Designing a minibinder against a Streptomyces TetR family protein

The target is a TetR family transcriptional regulator C-terminal domain-containing protein from an unclassified Streptomyces, possibly just one domain of it.

Target sequence: MQDQRLRETHTGRVDDPREKLLAIFTAVIEETGLPTFRGCPMLNTHTEFPDPQHPANRVAVTHEQRVRQWMRDLAADARAADPEQLADDLLLVLNGVYVTATVLGPQGPAQRAGELARRLIRTACDEPGRP

Starting 80-residue minibinder: MKKSMKKLEEKLEKLRKLIKDGKADAEEILEALSEVFLAFLELYAQLEDVPEEEAKEYIKEFYRDMSEESEAALEIARRR

Backbone model:
């Protein structure tokens, strides 16, 4: 009964863009449990400097735009039916983990992020027409 | 994974130097912090290639450093 291990090889890196997307959320959930966890530094920056003309605000906005684009690239690699939609959904979940874990603690709703991300990825990456 | 680790370390080193030098403005420091955090997310995406125990140590070690540097960067931004 070792066939499962043979199929779980390191080569899945190329064939598993979905696993890369999921790994981000698994890691972020682990991060929220650290005693030094203070949320996302760029979201914190944006909250503290809400004036869109302030340089700190612009850096935070640019950062989020770069994360969004990176998520689109990964979603496209995963062959999502609508990579922009999946990327935006996952960005909402990612930022929600940071904020919710900060406000309600790591053992609150942020723990659901992995399951939610899995469902979003499955829905977006399975062929069109499935329920 | 080795590529993602090296990238993160280079970005962290640059950020630390900017903070220690004391000459960079808030925008420059926060841009360097953004580069560190992006490298972090890229590392997270590669964790499937890393044994679980090692991955947890990377998350713990680098997030602690990033957290300290982000506080320093925010303090500088508040003064400007």
């Amino acid at each position: 009964m070792q066939d499962q291990r043979l199929r779980e090889t390191h080569t899945g890196r190329v064939d598993d863009p979905r696993e890369k997307l999921l790994a981000i959320f698994t890691a972020v959930i682990e991060e929220t449990g650290l005693p030094t966890f203070r949320g996302c530094p760029m979201l914190n920056t944006h909250t503290e400097f809400p004036d869109p003309q302030h340089p700190a605000n612009r850096v935070a906005v640019t950062h989020e735009q770069r994360v969004r684009q990176w998520m689109r690239d990964l979603a496209a690699d995963a062959r999502a039916a609508d990579p922009e939609q999946l990327a935006d959904d996952l960005l909402l979940v990612l930022n929600g983990v940071y904020v919710t874990a900060t406000v309600l603690g790591p053992q609150g709703p942020a723990q659901r992020a992995g399951e939610l991300a899995r469902r979003l990825i499955r829905t977006a990456c399975d062929e069109p027409g499935r329920p | 994974m080795k590529k993602s680790m090296k990238k993160l370390e280079e970005k962290l080193e640059k950020l630390r130097k900017l903070i220690k030098d004391g000459k960079a403005d808030a925008e420059e420091i926060l841009e360097a912090l953004s580069e560190v955090f992006l490298a972090f997310l890229e590392l997270y995406a590669q964790l499937e290639d890393v044994p679980e125990e090692e991955a947890k140590e990377y998350i713990k070690e680098f997030y602690r450093d990033m957290s300290e540097e982000s506080e320093a960067a925010l303090e500088i931004a508040r003064r400007r």

The site on the target spans helices and loops, mixing nonpolar residues such as P41, M42, V59 and W70 with polar ones such as E31, H63 and R66. The binder meets it mainly with helices 2 and 3. All structures and outcomes here are computed predictions, untested by experiment. Each candidate is made from the incumbent, the best design so far, and edits always name binder residues.

Problem. Does L30N+I59N+R64Y improve predicted binding?

Solution. No, it makes it far worse, leaving no reliable pose. In the incumbent, L30 rests on target A56 and V59, I59 lies against target A27, E30 and E31, and R64 grazes target T36. Two polar asparagines may spoil that packing, though no edit is isolated.

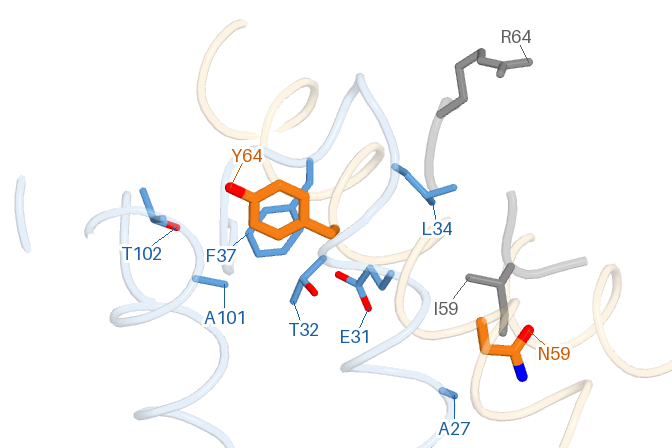
I59N+R64Y laid onto the earlier pose near target A27, E31 and L34, with old side chains gray, new ones orange and target residues blue. Only one of the repeated predictions is pictured each time, with dashes for its possible hydrogen bonds; the description keeps to bonds found in a majority of the models.

Problem. Rank Y44S+L74M against the incumbent: which is predicted to bind more strongly?

Solution. Neither; they look equivalent. On helix 2, serine gives up tyrosine's hydrogen bond to target E31 and most of its packing, but binder F40 and Y63 make new contacts with that glutamate. On helix 3, M74 extends from target T45 to E48 and F49. These gains may offset the loss.

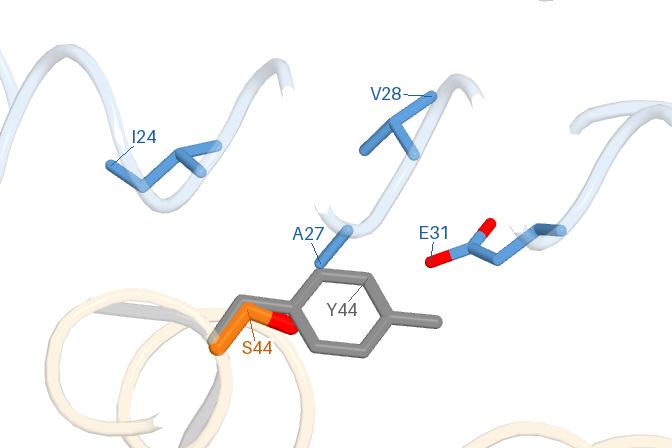
Y44S beside target I24, A27, V28 and E31.

Problem. Should we expect L38F+I59L to boost binding?

Solution. No, expect no change. On helix 2, F38 keeps target R66 and trades H63 for the nonpolar V67 and W70. On helix 3, L59 has none of isoleucine's steady contacts, so a gain and a loss may cancel.

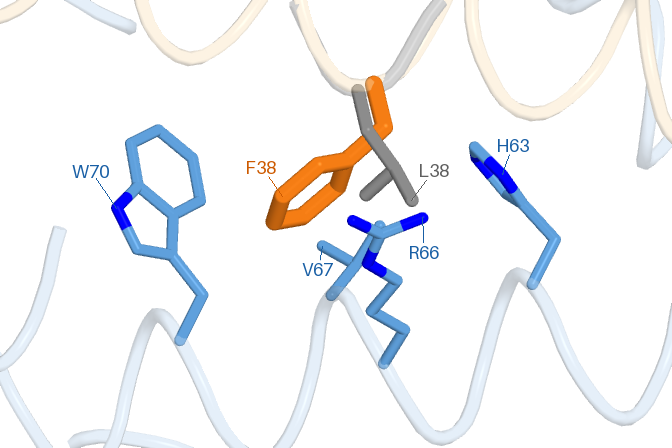
L38F with target H63, R66, V67 and W70.

Problem. Does E27W+S67L improve modelled binding?

Solution. No, it becomes much worse. Binder W27, despite its bulk, still meets only target P55. L67 touches target T36 but cannot make serine's hydrogen bond to its backbone, and binder I59 loses target E30 and E31. The added nonpolar surface seems poor compensation.

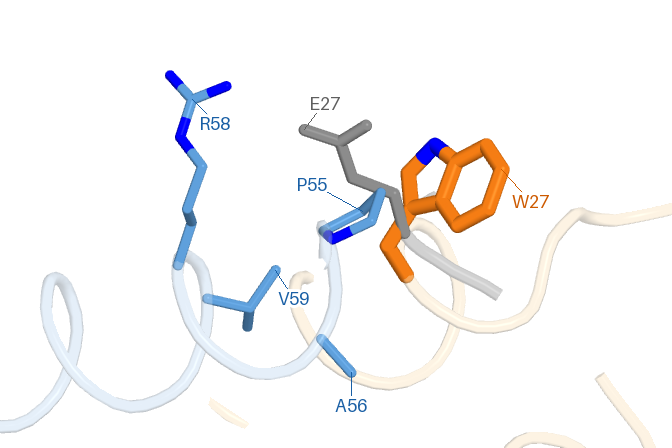
E27W near target P55, A56, R58 and V59.

Problem. Which is predicted to bind more strongly, S34V+E35Y or the incumbent?

Solution. The incumbent, by a wide margin; the candidate cannot be placed with confidence. On helix 2, S34 hydrogen-bonds to target H63 and E35 forms a salt bridge with target R66. Valine lacks the hydroxyl and tyrosine the charge, so either loss could matter.

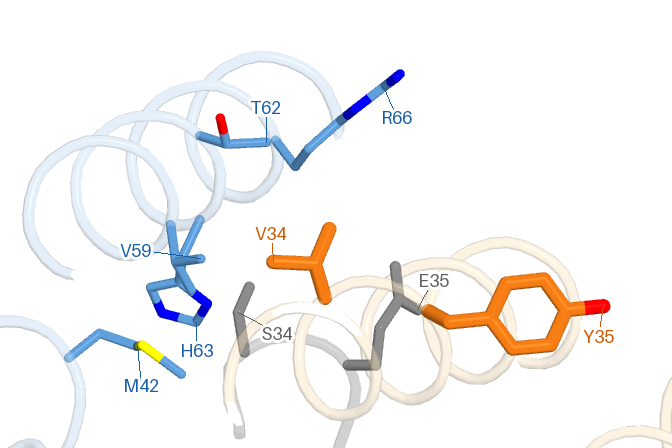
S34V+E35Y with target M42, H63 and R66.

Problem. Should we expect a boost from L30Q+E48R?

Solution. No, expect about the same binding. Q30 still lies against target A56 and V59, perhaps because its methylene groups stand in for leucine. In the binder's loop, R48 keeps contact with target E19 despite the charge reversal.

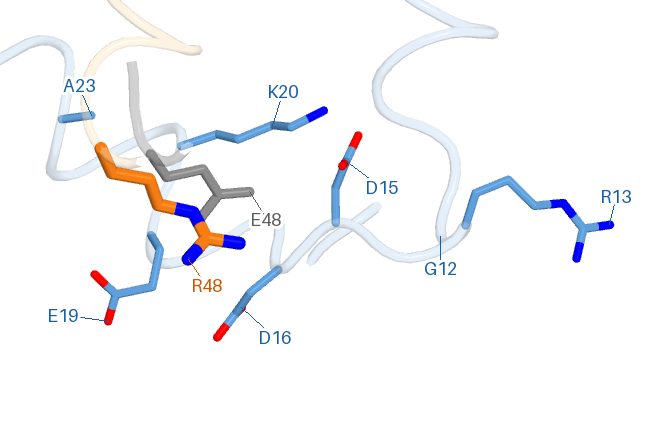
E48R near target R13, D15, E19 and K20.

Problem. Does L30R+E71Q+R78Y improve predicted binding?

Solution. No, it is far worse, and no dependable pose emerges. R30 puts a charge where leucine met the nonpolar target A56 and V59, while Y78 cannot keep helix 3's salt bridge to target E48. Both are plausible costs; binder E71 only brushed target R38.

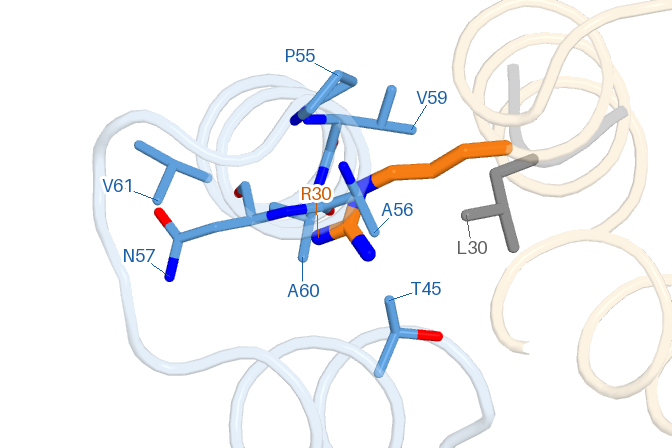
L30R laid onto the earlier pose near target T45, A56 and V59.

Problem. Rank E27D+E42L+L74I against the incumbent for predicted binding.

Solution. The incumbent comes out stronger. D27 and L42 keep target P55 and W70 respectively, but I74 moves from target T45 to N44 and E48. Binder Y44, A45 and I59 each lose some packing, suggesting a poorer fit away from the edits.

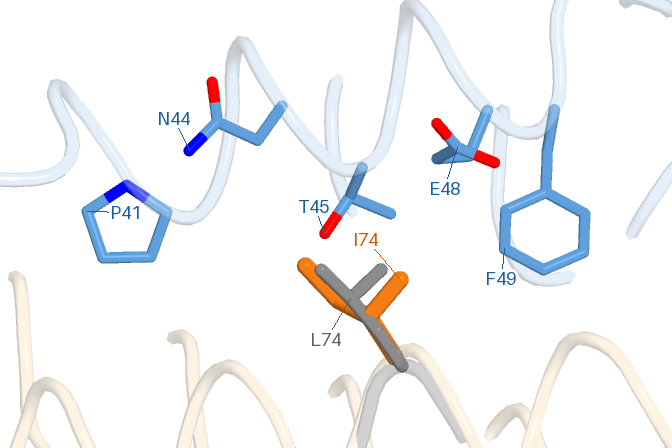
L74I among target N44, T45, E48 and F49.

Problem. Should we expect L33M+A77L to boost binding?

Solution. No, expect a decline. M33 on helix 2 still meets target M42, and L77, near the end of helix 3, still meets target F49. The contacts do not explain the drop.

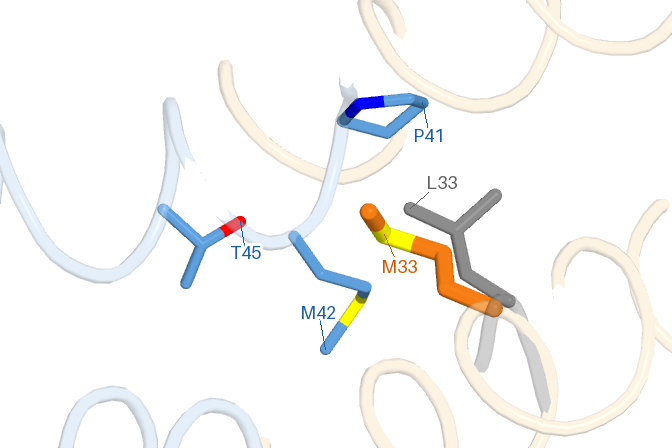
L33M beside target P41, M42 and T45.

Problem. Does K56N+A77I improve computed binding?

Solution. No, it makes it worse. N56 keeps target E30 and I77 keeps target F49, while binder E27 loses target P55. Removing a positive charge beside a glutamate may hurt, as may replacing helix-friendly alanine with a branched side chain.

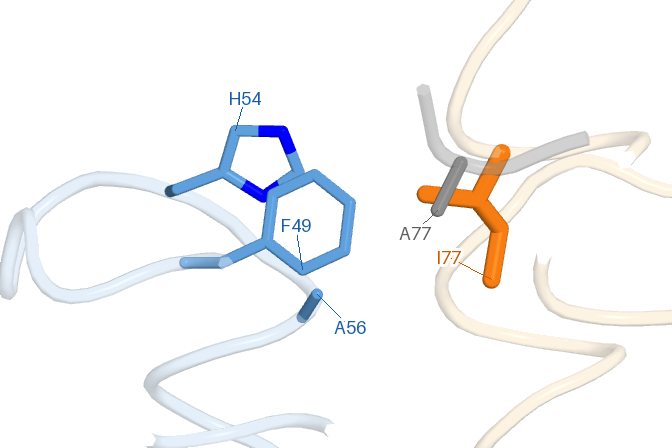
A77I near target F49, H54 and A56.

Problem. Which is modelled to bind more strongly, L74N+A77Y or the incumbent?

Solution. The incumbent, by far. N74 hydrogen-bonds to target T45, and Y77 reaches beyond target F49 to H54 and A56. However, the pose shifts: binder S34 loses target M42, and binder F37 loses target C40 and P41. Bulk at position 77 may pry the binder off these central contacts.

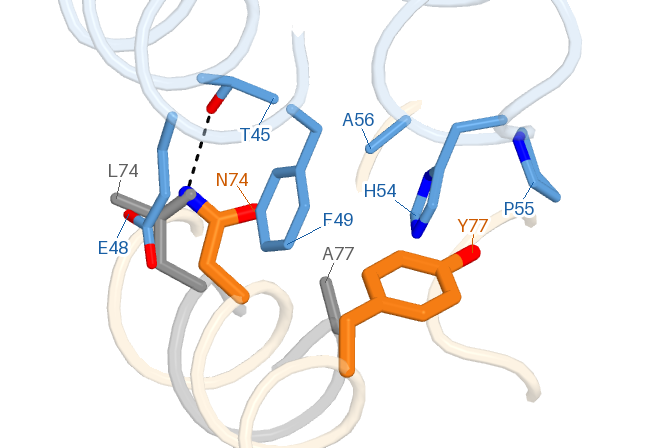
L74N+A77Y with target T45, F49, H54 and A56.

Problem. Should we expect I59H+Y63E+R64Y to boost binding?

Solution. No, expect a steep decline. H59 adds hydrogen bonding and Y64 rests on target P35 and T36. But E63 loses tyrosine's bonds to the backbone of target R38 and G39 and brings negative charge beside target E31, which also loses its bond to binder Y44. Repulsion is a plausible contributor.

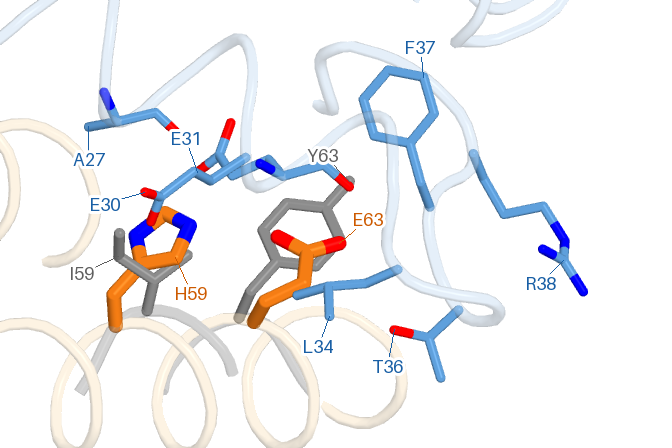
I59H+Y63E near target A27, E31, L34 and R38.

Problem. Does K6R+L30I+L38F improve predicted binding?

Solution. Yes, and this candidate becomes the incumbent. I30 keeps target A56 and V59 and adds M42 and T45. F38 keeps target H63 and R66 and adds V67 and W70. Position 6, on helix 1, has no steady target contact before or after. Fuller nonpolar packing along helix 2 probably explains the gain, though no single edit can be credited.

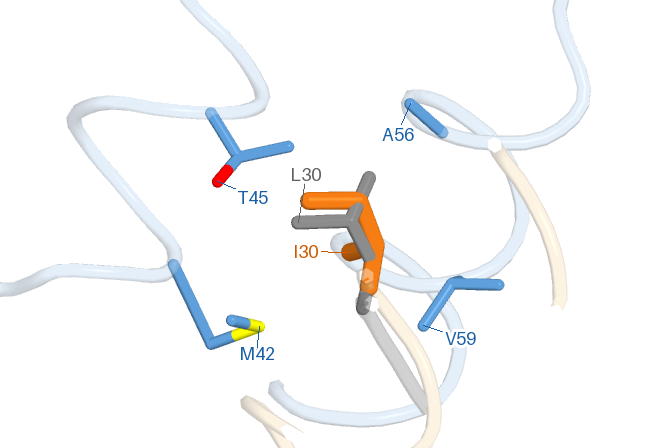
L30I among target M42, T45, A56 and V59.

Problem. Rank F37M+E71N against the incumbent for predicted binding.

Solution. They look equivalent. M37 keeps target P41 but loses the ring's contacts with target C40, H63 and Y98. Binder N71 settles against target R38 and binder S70 against target P41, which may compensate.

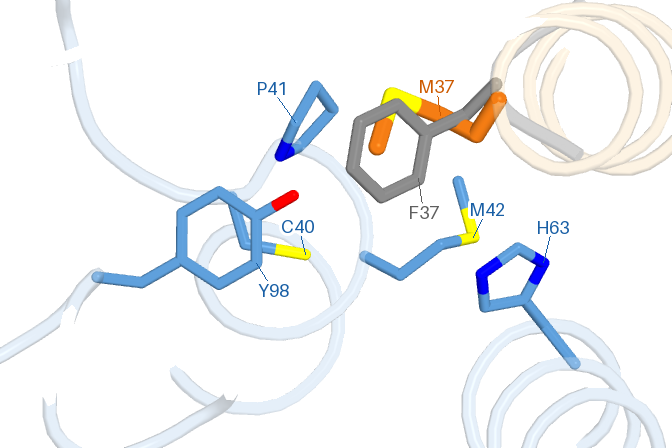
F37M with target C40, P41, H63 and Y98.

Problem. Should we expect D49N+E71N to boost binding?

Solution. No, expect a large decline. Loop residue 49 leaves target R13 and only skims D15, while N71 bonds to the backbone of target T36. The pose shifts, taking binder S34 off target M42 and binder F37 off target C40 and Y98. Since E71N appears tolerated in the previous candidate, the combination may be responsible.

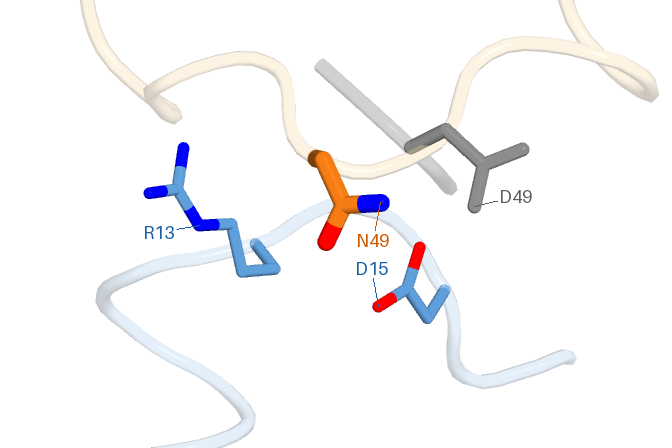
D49N near target R13 and D15, with the old binder laid onto the new pose.

Problem. Does E42Y+Q46F+E48R improve modelled binding?

Solution. No, it makes it worse. Y42 and F46 both lie against target W70, but R48 gives up target E19 and a backbone hydrogen bond to K20, and sits near the positive target R13. Repulsion may contribute here, although E48R also appears in an earlier neutral candidate.

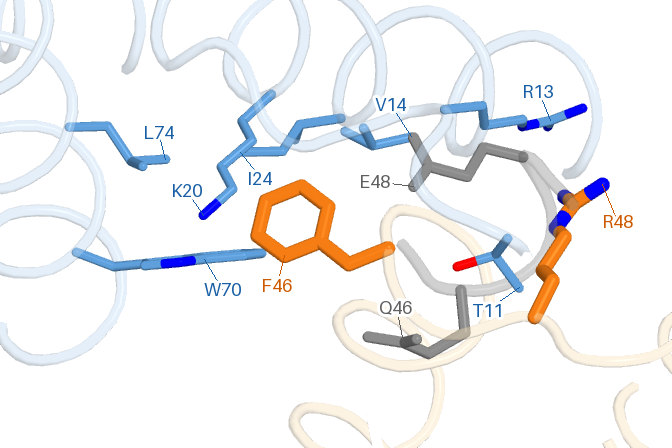
Q46F+E48R near target R13, K20 and W70, with the old binder laid onto the new pose.

Problem. Which is predicted to bind more strongly, D49N+Y63Q or the incumbent?

Solution. The candidate appears stronger, and both edits are carried forward. N49 stays on target R13. Q63 keeps tyrosine's packing partners and exchanges its bonds to the backbone of target R38 and G39 for one to target E31. A neutral amide can donate to that carboxylate, whereas glutamate would repel it. This may explain the gain, but Y63Q is not tested alone.

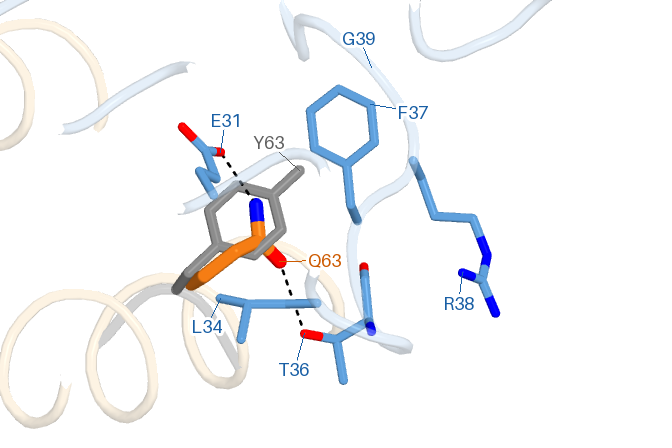
Y63Q with target E31, L34, T36 and F37.

Problem. Should we expect S34I+L41Y+A45T to boost binding?

Solution. No, expect a sharp decline, with no trustworthy pose. Isoleucine cannot make serine's hydrogen bond to target H63. Binder L41 and A45 both rest on target W70, where larger, more polar replacements may fit poorly. These effects cannot be separated.

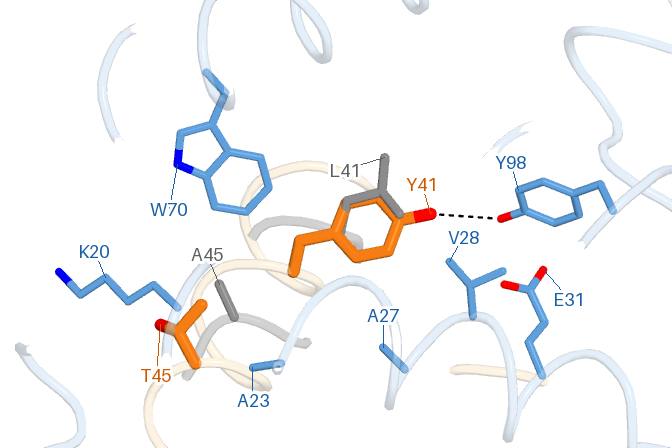
L41Y+A45T near target K20, A27, W70 and Y98.

The best design overall carries K6R+L30I+L38F+D49N+Y63Q and is predicted to bind far better than the start, with a confidently modelled interface.

Final sequence: MKKSMRKLEEKLEKLRKLIKDGKADAEEIIEALSEVFFAFLELYAQLENVPEEEAKEYIKEFQRDMSEESEAALEIARRR

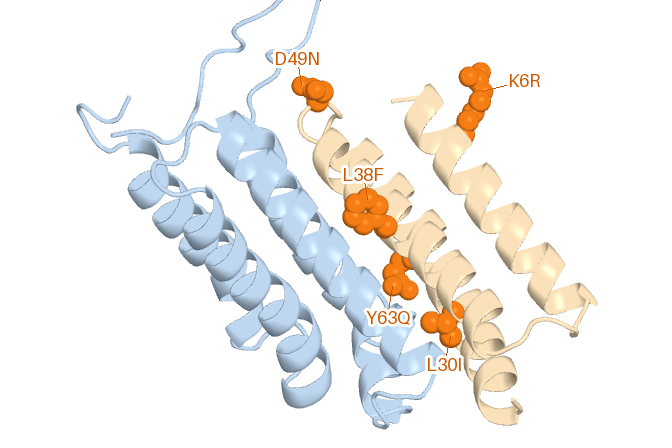
The whole final complex, with the target pale blue, the binder pale orange and side chains that differ from the start as orange spheres.

On helix 2, the predictions favor close nonpolar packing: isoleucine at 30 against target M42, T45, A56 and V59, together with phenylalanine at 38 against target V67 and W70. They also favor keeping serine at 34 for target H63 and glutamate at 35 for target R66. The binder's rings at 37 and 44 make broad contacts, yet each appears replaceable alongside another edit.

On helix 3, they favor isoleucine at 59, a neutral hydrogen-bond donor such as glutamine at 63 facing target E31, serine at 67 for the backbone of target T36, and arginine at 78 for target E48. Asparagine at loop position 49 is favored only in company with Y63Q.

Because every candidate combines edits, the warnings are inferences too. The predictions argue against branched nonpolar residues at binder position 34, anything larger than alanine at 77, arginine at 30, negative charge beside target E31, and new peripheral contacts that pull helix 2 away from target C40 and M42.